# Side-chain changes in a nanobody against a Rhizomicrobium DUF3168 protein

The nanobody covers a largely helical, alanine-rich surface of a DUF3168 domain-containing protein from Rhizomicrobium, together with the adjoining loops. All structures and binding effects described here are computational predictions, and none is a laboratory observation.

Target sequence: MTAPSWALQRAIFAALSADAAVTALIGTRIYDGVPAAAPLPYLVLGESEERDASSDTPATRHALRLTIWSRGGGTREVKEIAGAVIAVLHGAALTLSGHRLIDLAFTSAEYGRQSNGTATRAVLRFSAFTEPF

Starting nanobody: QVQLVESGGGLVQAGGSLRLSCAASGRTDSIYNMGWFRQAPGKERDIVAAINRSGDKTYYADSVKGRFTISRDNAKNTVYLQMNSLKPEDTAVYYCNAVLYDPEEQRNYDSWGQGTQVTVSS

Predicted structure:
């Protein structure tokens, strides 16, 4: 049986990889583990927290964190990538192996830059609710 | 393995039109989306346009919106770039790109064509 966090992560990866706007902006650079010397921009996924949300039926609530790193010198690039990612994921009806995605919602974005000016960062947070079947 | 072959480049006067084609062959059922990039001498390769597998969602760089149209024919595994109102600034090598999934490696990767030259003279 596939863990709900893994099923969700795989579905998010597939959805982002298939989107024309996301891949136009970052190509294939969607990583669970960032390779050495990865070129900017890129997106990191895999950070999450799960909580039991069962009532009459088993259910899991997920708090997801996706991080975008982009080139320095401004925030336009990272905000464009963030917008494309949110557009794909907020309210998305994703197919999960062994689980039903009830809801996937954008909750927050935090934008910042490194003090040395070499990169900018967006931290995107999503909430998700899944049930096994 | 996916192979991409571009065609349709050439020399055209400013204000003219060209249509680029990119034929995909091999394991085309693993393609997530396709797109066109371009590279002028001394510059980085830049996105021009992209299209998802079903053909209903597209992306265009600001510099080409309203002038270029990306489309696909899934029966032929071919993506097209219709380039209208061409400007000298559009002069570049145009590369076809596919983003695809390798189920054995469980990861995404790019496939690229060899490129086709577009030259726009005034």
């Amino acid at each position: 049986m596939t863990a709900p966090s893994w099923a969700l992560q795989r579905a998010i990866f597939a959805a982002l990889s298939a989107d024309a706007a996301v891949t136009a902006l970052i190509g294939t650079r969607i990583y669970d583990g960032v390779p050495a010397a990865a070129p900017l921009p890129y997106l990191v996924l895999g950070e999450s927290e799960e909580r039991d949300a069962s009532s009459d039926t088993p259910a899991t609530r997920h708090a997801l964190r996706l991080t975008i790193w982009s080139r320095g010198g401004g925030t336009r690039e990272v905000k464009e990538i963030a917008g494309a990612v949110i557009a794909v994921l907020h309210g998305a009806a994703l197919t999960l192996s062994g689980h039903r995605l009830i809801d996937l919602a954008f909750t927050s974005a935090e934008y910042g830059r490194q003090s040395n000016g070499t990169a900018t960062r967006a931290v995107l947070r999503f909430s998700a609710f899944t049930e096994p079947f | 393995q996916v192979q991409l072959v571009e065609s349709g480049g050439g020399l055209v006067q400013a204000g003219g039109s060209l249509r680029l084609s990119c034929a995909a062959s091999g394991r085309t059922d693993s393609i997530y989306n396709m797109g066109w990039f371009r590279q002028a001498p001394g510059k980085e390769r830049d996105i021009v346009a992209a299209i998802n597998r079903s053909g209903d969602k597209t992306y265009y760089a600001d510099s080409v919106k309203g002038r270029f149209t990306i489309s696909r024919d899934n029966a032929k595994n071919t993506v097209y770039l219709q380039m209208n109102s061409l400007k000298p600034e559009d002069t570049a090598v145009y590369y076809c790109n596919a983003v695809l999934y390798d189920p054995e490696e469980q990861r995404n990767y790019d496939s690229w064509g060899q490129g086709t030259q577009v030259t726009v003279s005034s």

Numbering is sequential along each chain, not an antibody scheme. Initially the binder's CDR1 lies along target Ala14 to Thr23, CDR2 covers target Ala20 to Ala24, and CDR3 reaches target Phe13, Ser17, Thr23 and Thr28. Each round modifies the running best, beginning with this design.

## 1. Y32N+N33D

The binder with Y32N+N33D is predicted to underperform the running best by far, with no reliable bound structure. In CDR1, Tyr32 covers target Ala14, Ser17 and Ala18, while Asn33 hydrogen-bonds to target Thr23 and the Ser17 backbone. Losing the ring or the amide's hydrogen-bond donor could each be responsible.

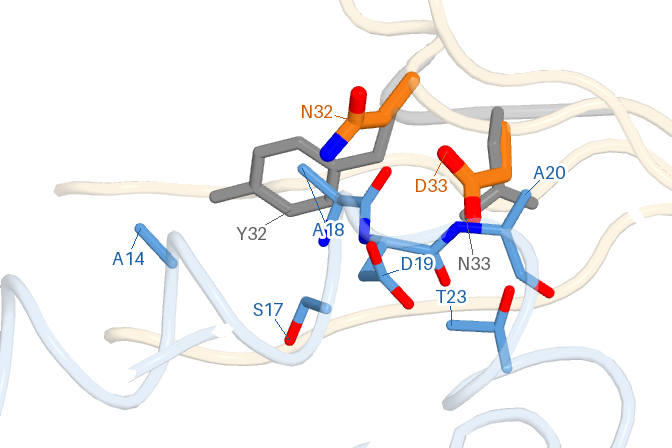
Y32N+N33D laid onto the earlier pose near target Ala14, Ser17 and Thr23, with old side chains gray, new ones orange and target residues blue. Dashes in these pictures mark polar contacts in a single prediction; the discussion ignores those that don't recur across predictions.

## 2. Y32L+A50L

By the model's reckoning, the Y32L+A50L variant is a much weaker binder than the running best and cannot be placed with confidence. Ala50 in CDR2 sits against target Ala20, where leucine may lack room, but the simultaneous loss of Tyr32 prevents assigning the cause.

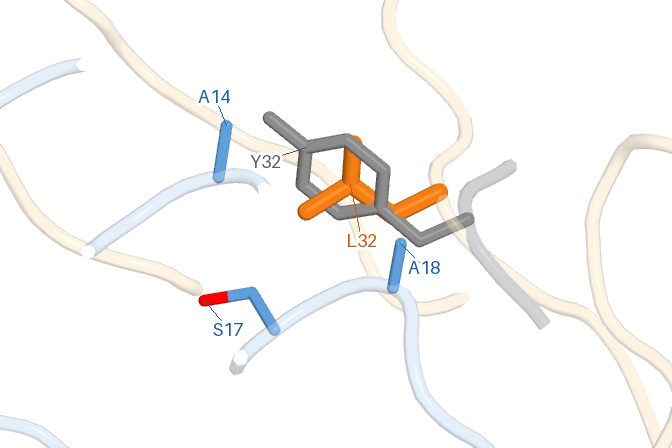
Y32L beside target Ala14, Ser17 and Ala18.

## 3. Y59V

The predicted outcome of Y59V is a large loss of binding. The CDR2 tyrosine lies across target Ala20, Ala21 and Ala24, and no dependable complex emerges without it. Valine is probably too short to cover these small side chains.

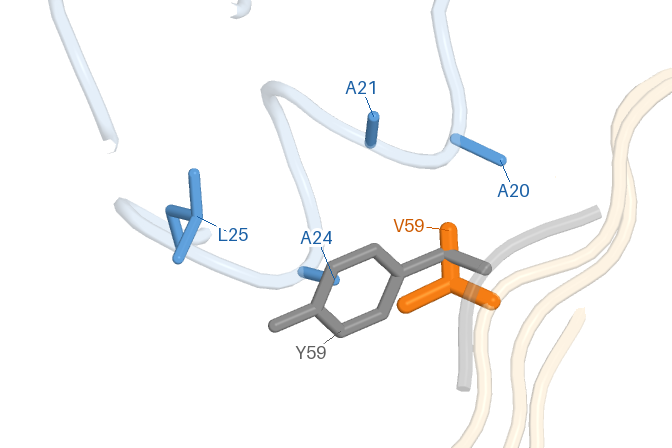
Y59V beside target Ala20, Ala21, Ala24 and Leu25.

## 4. Y109I

The binder with Y109I is expected to underperform the running best. Either residue at this CDR3 position only grazes target Thr28, yet binder Asn33 and Val99 lose their packing against target Thr23. This suggests an indirect effect, perhaps on loop shape.

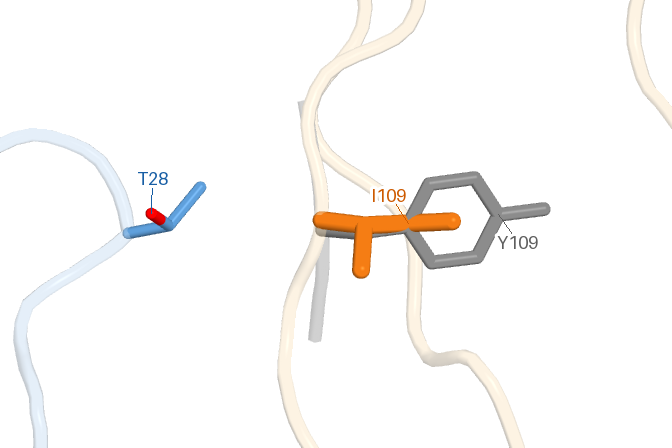
Y109I near target Thr28.

## 5. V99E

By the model's reckoning, V99E makes a far weaker binder, with no settled binding position. Val99 in CDR3 rests on target Thr23 and Thr28. Glutamate would probably have to shed water there with no positive partner to compensate.

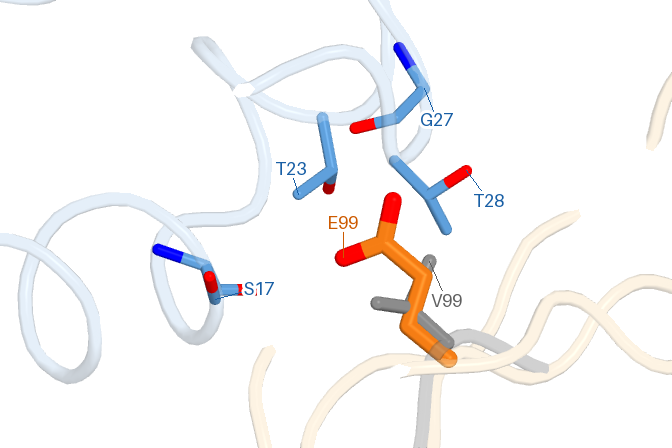
V99E laid onto the earlier pose near target Thr23, Gly27 and Thr28.

## 6. Y32M

The computed outcome of Y32M is no real change in binding, so Tyr32 stays. Methionine retains only the contact with target Ala18, and binder Asn33 loses its packing against target Thr23. New contacts may compensate: binder Asn33 bonds to the target Asp19 backbone, Tyr59 reaches target Leu25, and Tyr101 meets target Ala14.

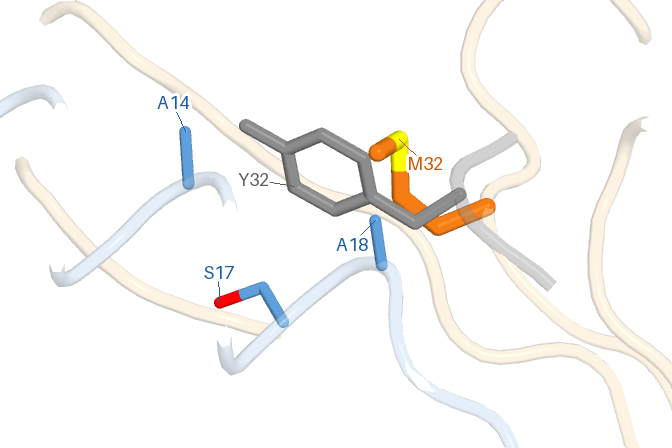
Y32M beside target Ala14, Ser17 and Ala18.

## 7. N33M

The binder with N33M is predicted to fall far short of the running best, and its placement is uncertain. Methionine is longer than asparagine and cannot reproduce its hydrogen bonds to target Ser17 and Thr23, so both fit and polarity may suffer.

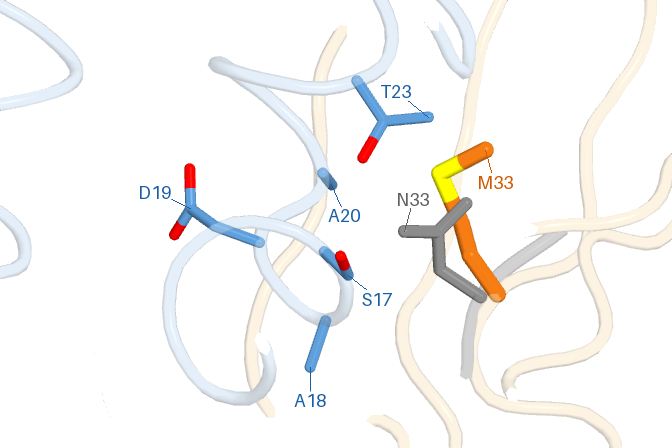
N33M near target Ser17, Asp19 and Thr23.

## 8. V99I+Q106I

By the model's reckoning, the V99I+Q106I variant is a stronger binder, and it becomes the running best. Ile99 keeps target Thr23 and Thr28 and adds Gly27. Also in CDR3, Ile106 settles against target Arg10 and Phe13, where glutamine made no steady contact.

Elsewhere, binder Asn33 gains a bond to the target Asp19 backbone and Tyr59 reaches target Leu25, while Tyr32 and Asn33 lose packing against target Ala14 and Thr23, respectively. Added nonpolar burial plausibly explains the gain, though neither change can be credited alone.

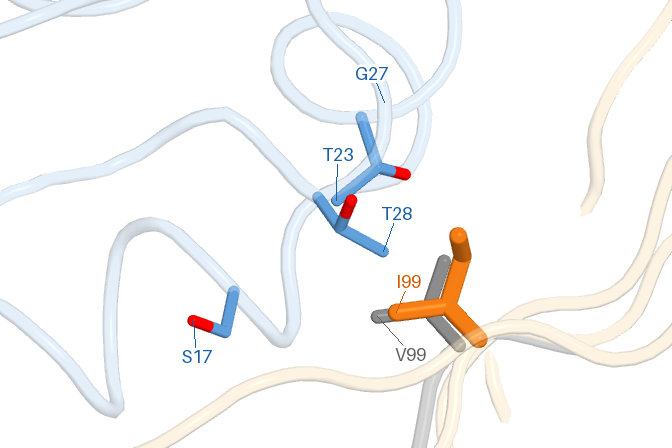
V99I near target Thr23, Gly27 and Thr28.

## 9. Y32R+I99Q

The predicted outcome of Y32R+I99Q is a loss of binding. Arg32 only brushes target Ala14 and Ala18, whereas tyrosine rested on Ser17 and Ala18. Gln99 gives up target Gly27 but hydrogen-bonds to the Thr23 side chain and backbone. Binder Asp110 gains a bond to target Thr28, and Asn33 loses its bond to target Asp19. The new polar contacts apparently do not repay what is lost.

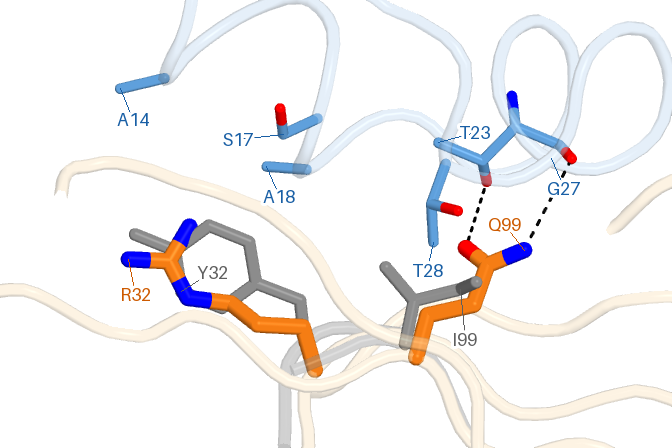
Y32R+I99Q near target Ala14, Ala18, Thr23 and Thr28.

## 10. N108L

The binder with N108L is predicted to outbind the running best, and replaces it. Asn108 in CDR3 touches target Phe13 and Thr28 and hydrogen-bonds to Ser17. Leucine forfeits that bond but contacts all of these residues and extends to target Ile30. Its similar size and nonpolar surface appear better suited to a site flanked by phenylalanine and isoleucine.

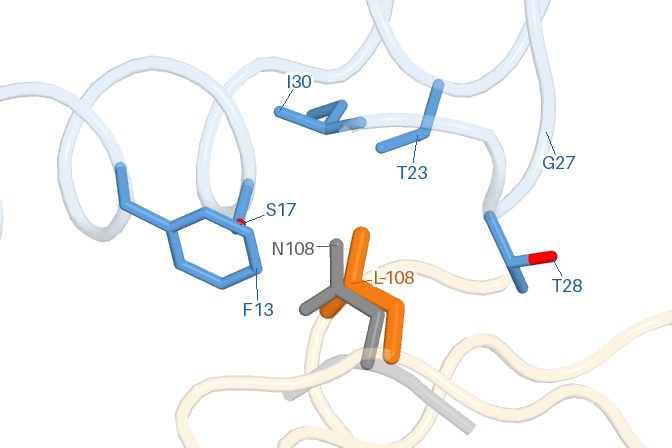
N108L among target Phe13, Ser17, Thr28 and Ile30.

## 11. N52I

By the model's reckoning, the N52I variant is a much weaker binder and has no trustworthy docked arrangement. Asn52 in CDR2 makes only glancing contact with target Ala18 and Ala20, so its contacts do not explain the size of the loss.

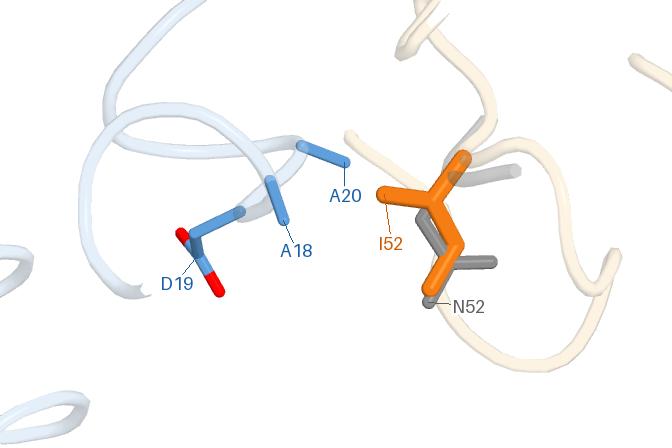
N52I near target Ala18, Asp19 and Ala20.

## 12. Y59F+L108G

The computed outcome of Y59F+L108G is a large loss of binding. Phe59 preserves tyrosine's contacts with target Ala21 and Ala24, but Gly108 loses target Ser17 and Ile30 and scarcely reaches Phe13 and Thr28. Nearby contacts rearrange, with binder Tyr101 replacing Tyr32 against target Ser17. Removing leucine is the likelier cause, although the changes are not tested separately.

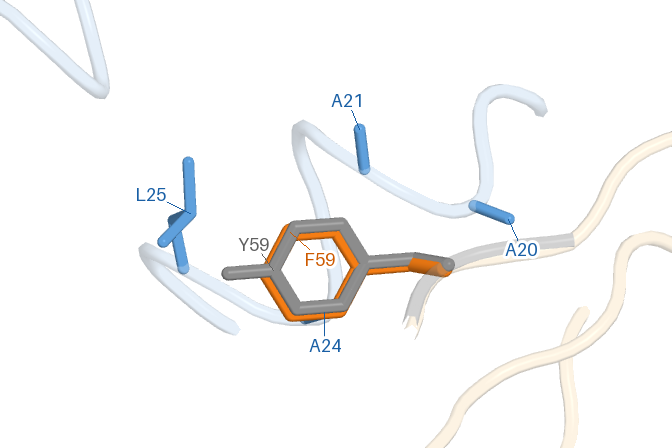
Y59F beside target Ala20, Ala21, Ala24 and Leu25.

## 13. N33I+D110E

The binder with N33I+D110E is expected to underperform the running best. Ile33 lies against target Ala18, Asp19, Ala20 and Thr23, but lacks asparagine's hydrogen bonds to Thr23 and the Ser17 and Asp19 backbones. In CDR3, Glu110 touches target Thr28 just as aspartate does. The missing bonds are a plausible cause, though a cost from Glu110 cannot be excluded.

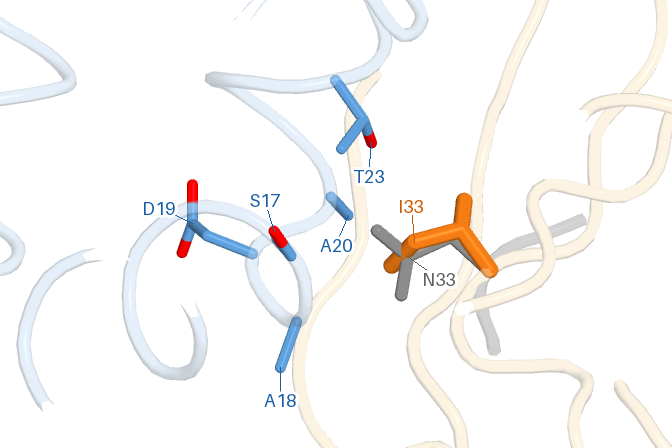
N33I near target Ser17, Ala18, Asp19, Ala20 and Thr23.

## 14. N33L

By the model's reckoning, N33L makes a far weaker binder, for which no credible complex is found. Leucine resembles asparagine in shape, which suggests that the amide's bonds to target Ser17, Asp19 and Thr23 matter beyond simply filling the space.

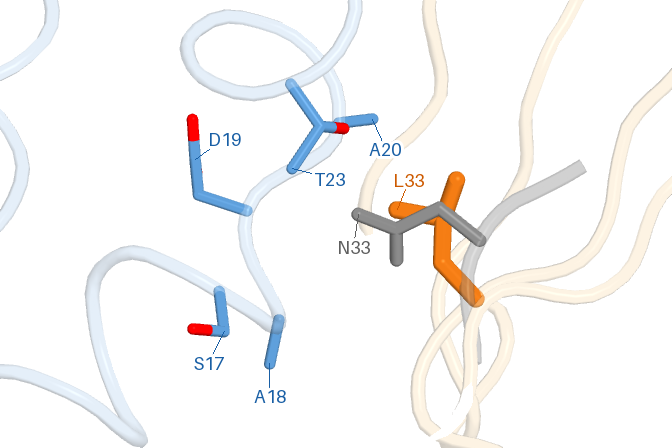
N33L near target Ser17, Asp19 and Thr23.

## 15. Y109K

The predicted outcome of Y109K is no real change in binding, and tyrosine is retained. Lysine likewise only skims target Thr28, while binder Tyr101 gains target Ala14 and Tyr32 loses target Ser17. The ring thus seems dispensable. The earlier cost of isoleucine may reflect its branching near the backbone, or the different design it entered.

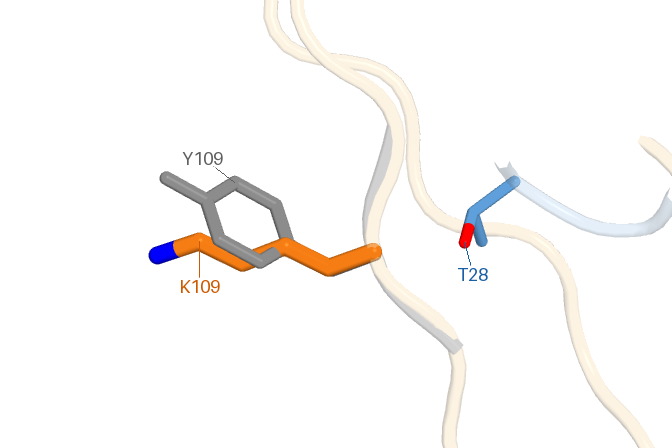
Y109K near target Thr28.

## 16. I106W

The binder with I106W is predicted to match the running best, which keeps Ile106. Isoleucine now contacts target Trp6, Arg10 and Phe13, whereas tryptophan retains only Arg10. A new hydrogen bond from binder Tyr59 to target Glu80 may offset this, but the extra bulk brings no evident advantage.

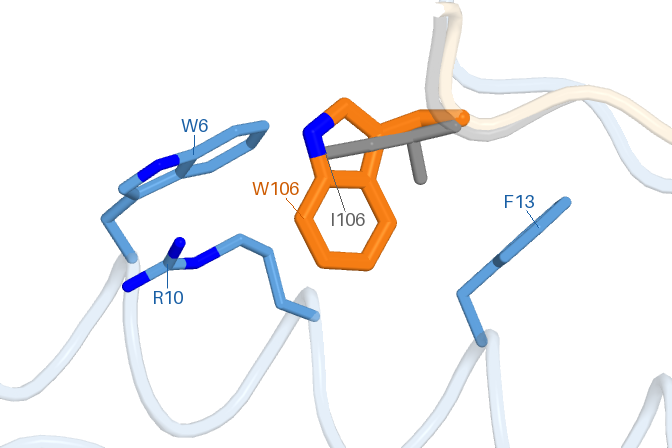
I106W beside target Trp6, Arg10 and Phe13.

## 17. N52W

By the model's reckoning, the N52W variant is a much weaker binder, and its position on the target is unresolved. Asparagine's light contact with target Ala18 and Ala20 again explains little. Since isoleucine is also costly here, a small polar residue may be needed to fit the space or support CDR2.

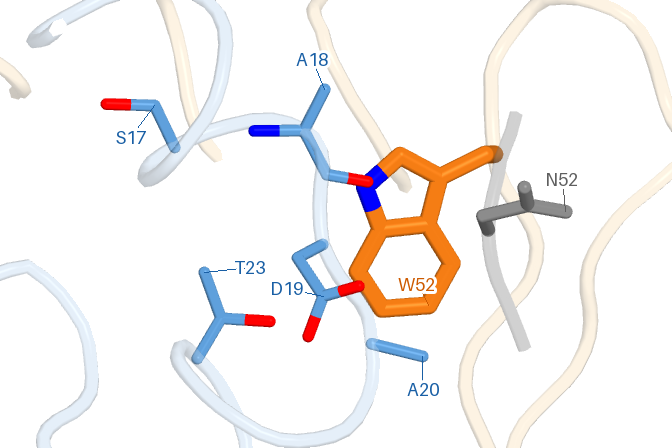
N52W near target Ala18, Asp19 and Ala20.

## The best design and what the target favors

The best design carries V99I+Q106I+N108L, all in CDR3. It is predicted to bind far better than the starting nanobody, with a confidently modelled interface.

Final nanobody: QVQLVESGGGLVQAGGSLRLSCAASGRTDSIYNMGWFRQAPGKERDIVAAINRSGDKTYYADSVKGRFTISRDNAKNTVYLQMNSLKPEDTAVYYCNAILYDPEEIRLYDSWGQGTQVTVSS

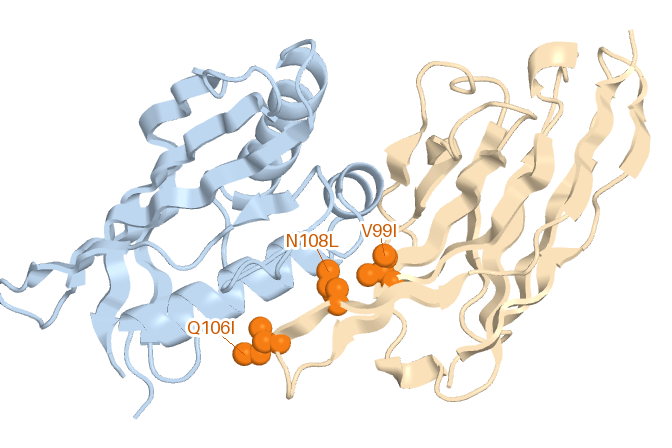
The final complex, with the target pale blue, the binder pale orange and side chains that differ from the start as orange spheres.

The predictions favor medium-sized nonpolar side chains in CDR3: Leu108 against target Phe13, Ser17, Thr28 and Ile30, Ile106 against target Trp6, Arg10 and Phe13, and Ile99 against target Thr23 and Gly27. The evidence is clearest for Leu108, since the isoleucines enter together.

Elsewhere they favor keeping binder Asn33 for its hydrogen bonds to target Ser17, Asp19 and Thr23, Asn52 in CDR2, and an aromatic ring at 59 over target Ala21 and Ala24. Binder position 32 accepts tyrosine or methionine beside target Ala18. Framework Ile47 on target Ala24 and the salt bridge from binder Asp62 to target Arg76 persist, though neither is tested.

The predictions argue against nonpolar replacements at binder positions 33 and 52, valine at 59, a negative charge at 99, isoleucine at 109 and, probably, removing the side chain at 108.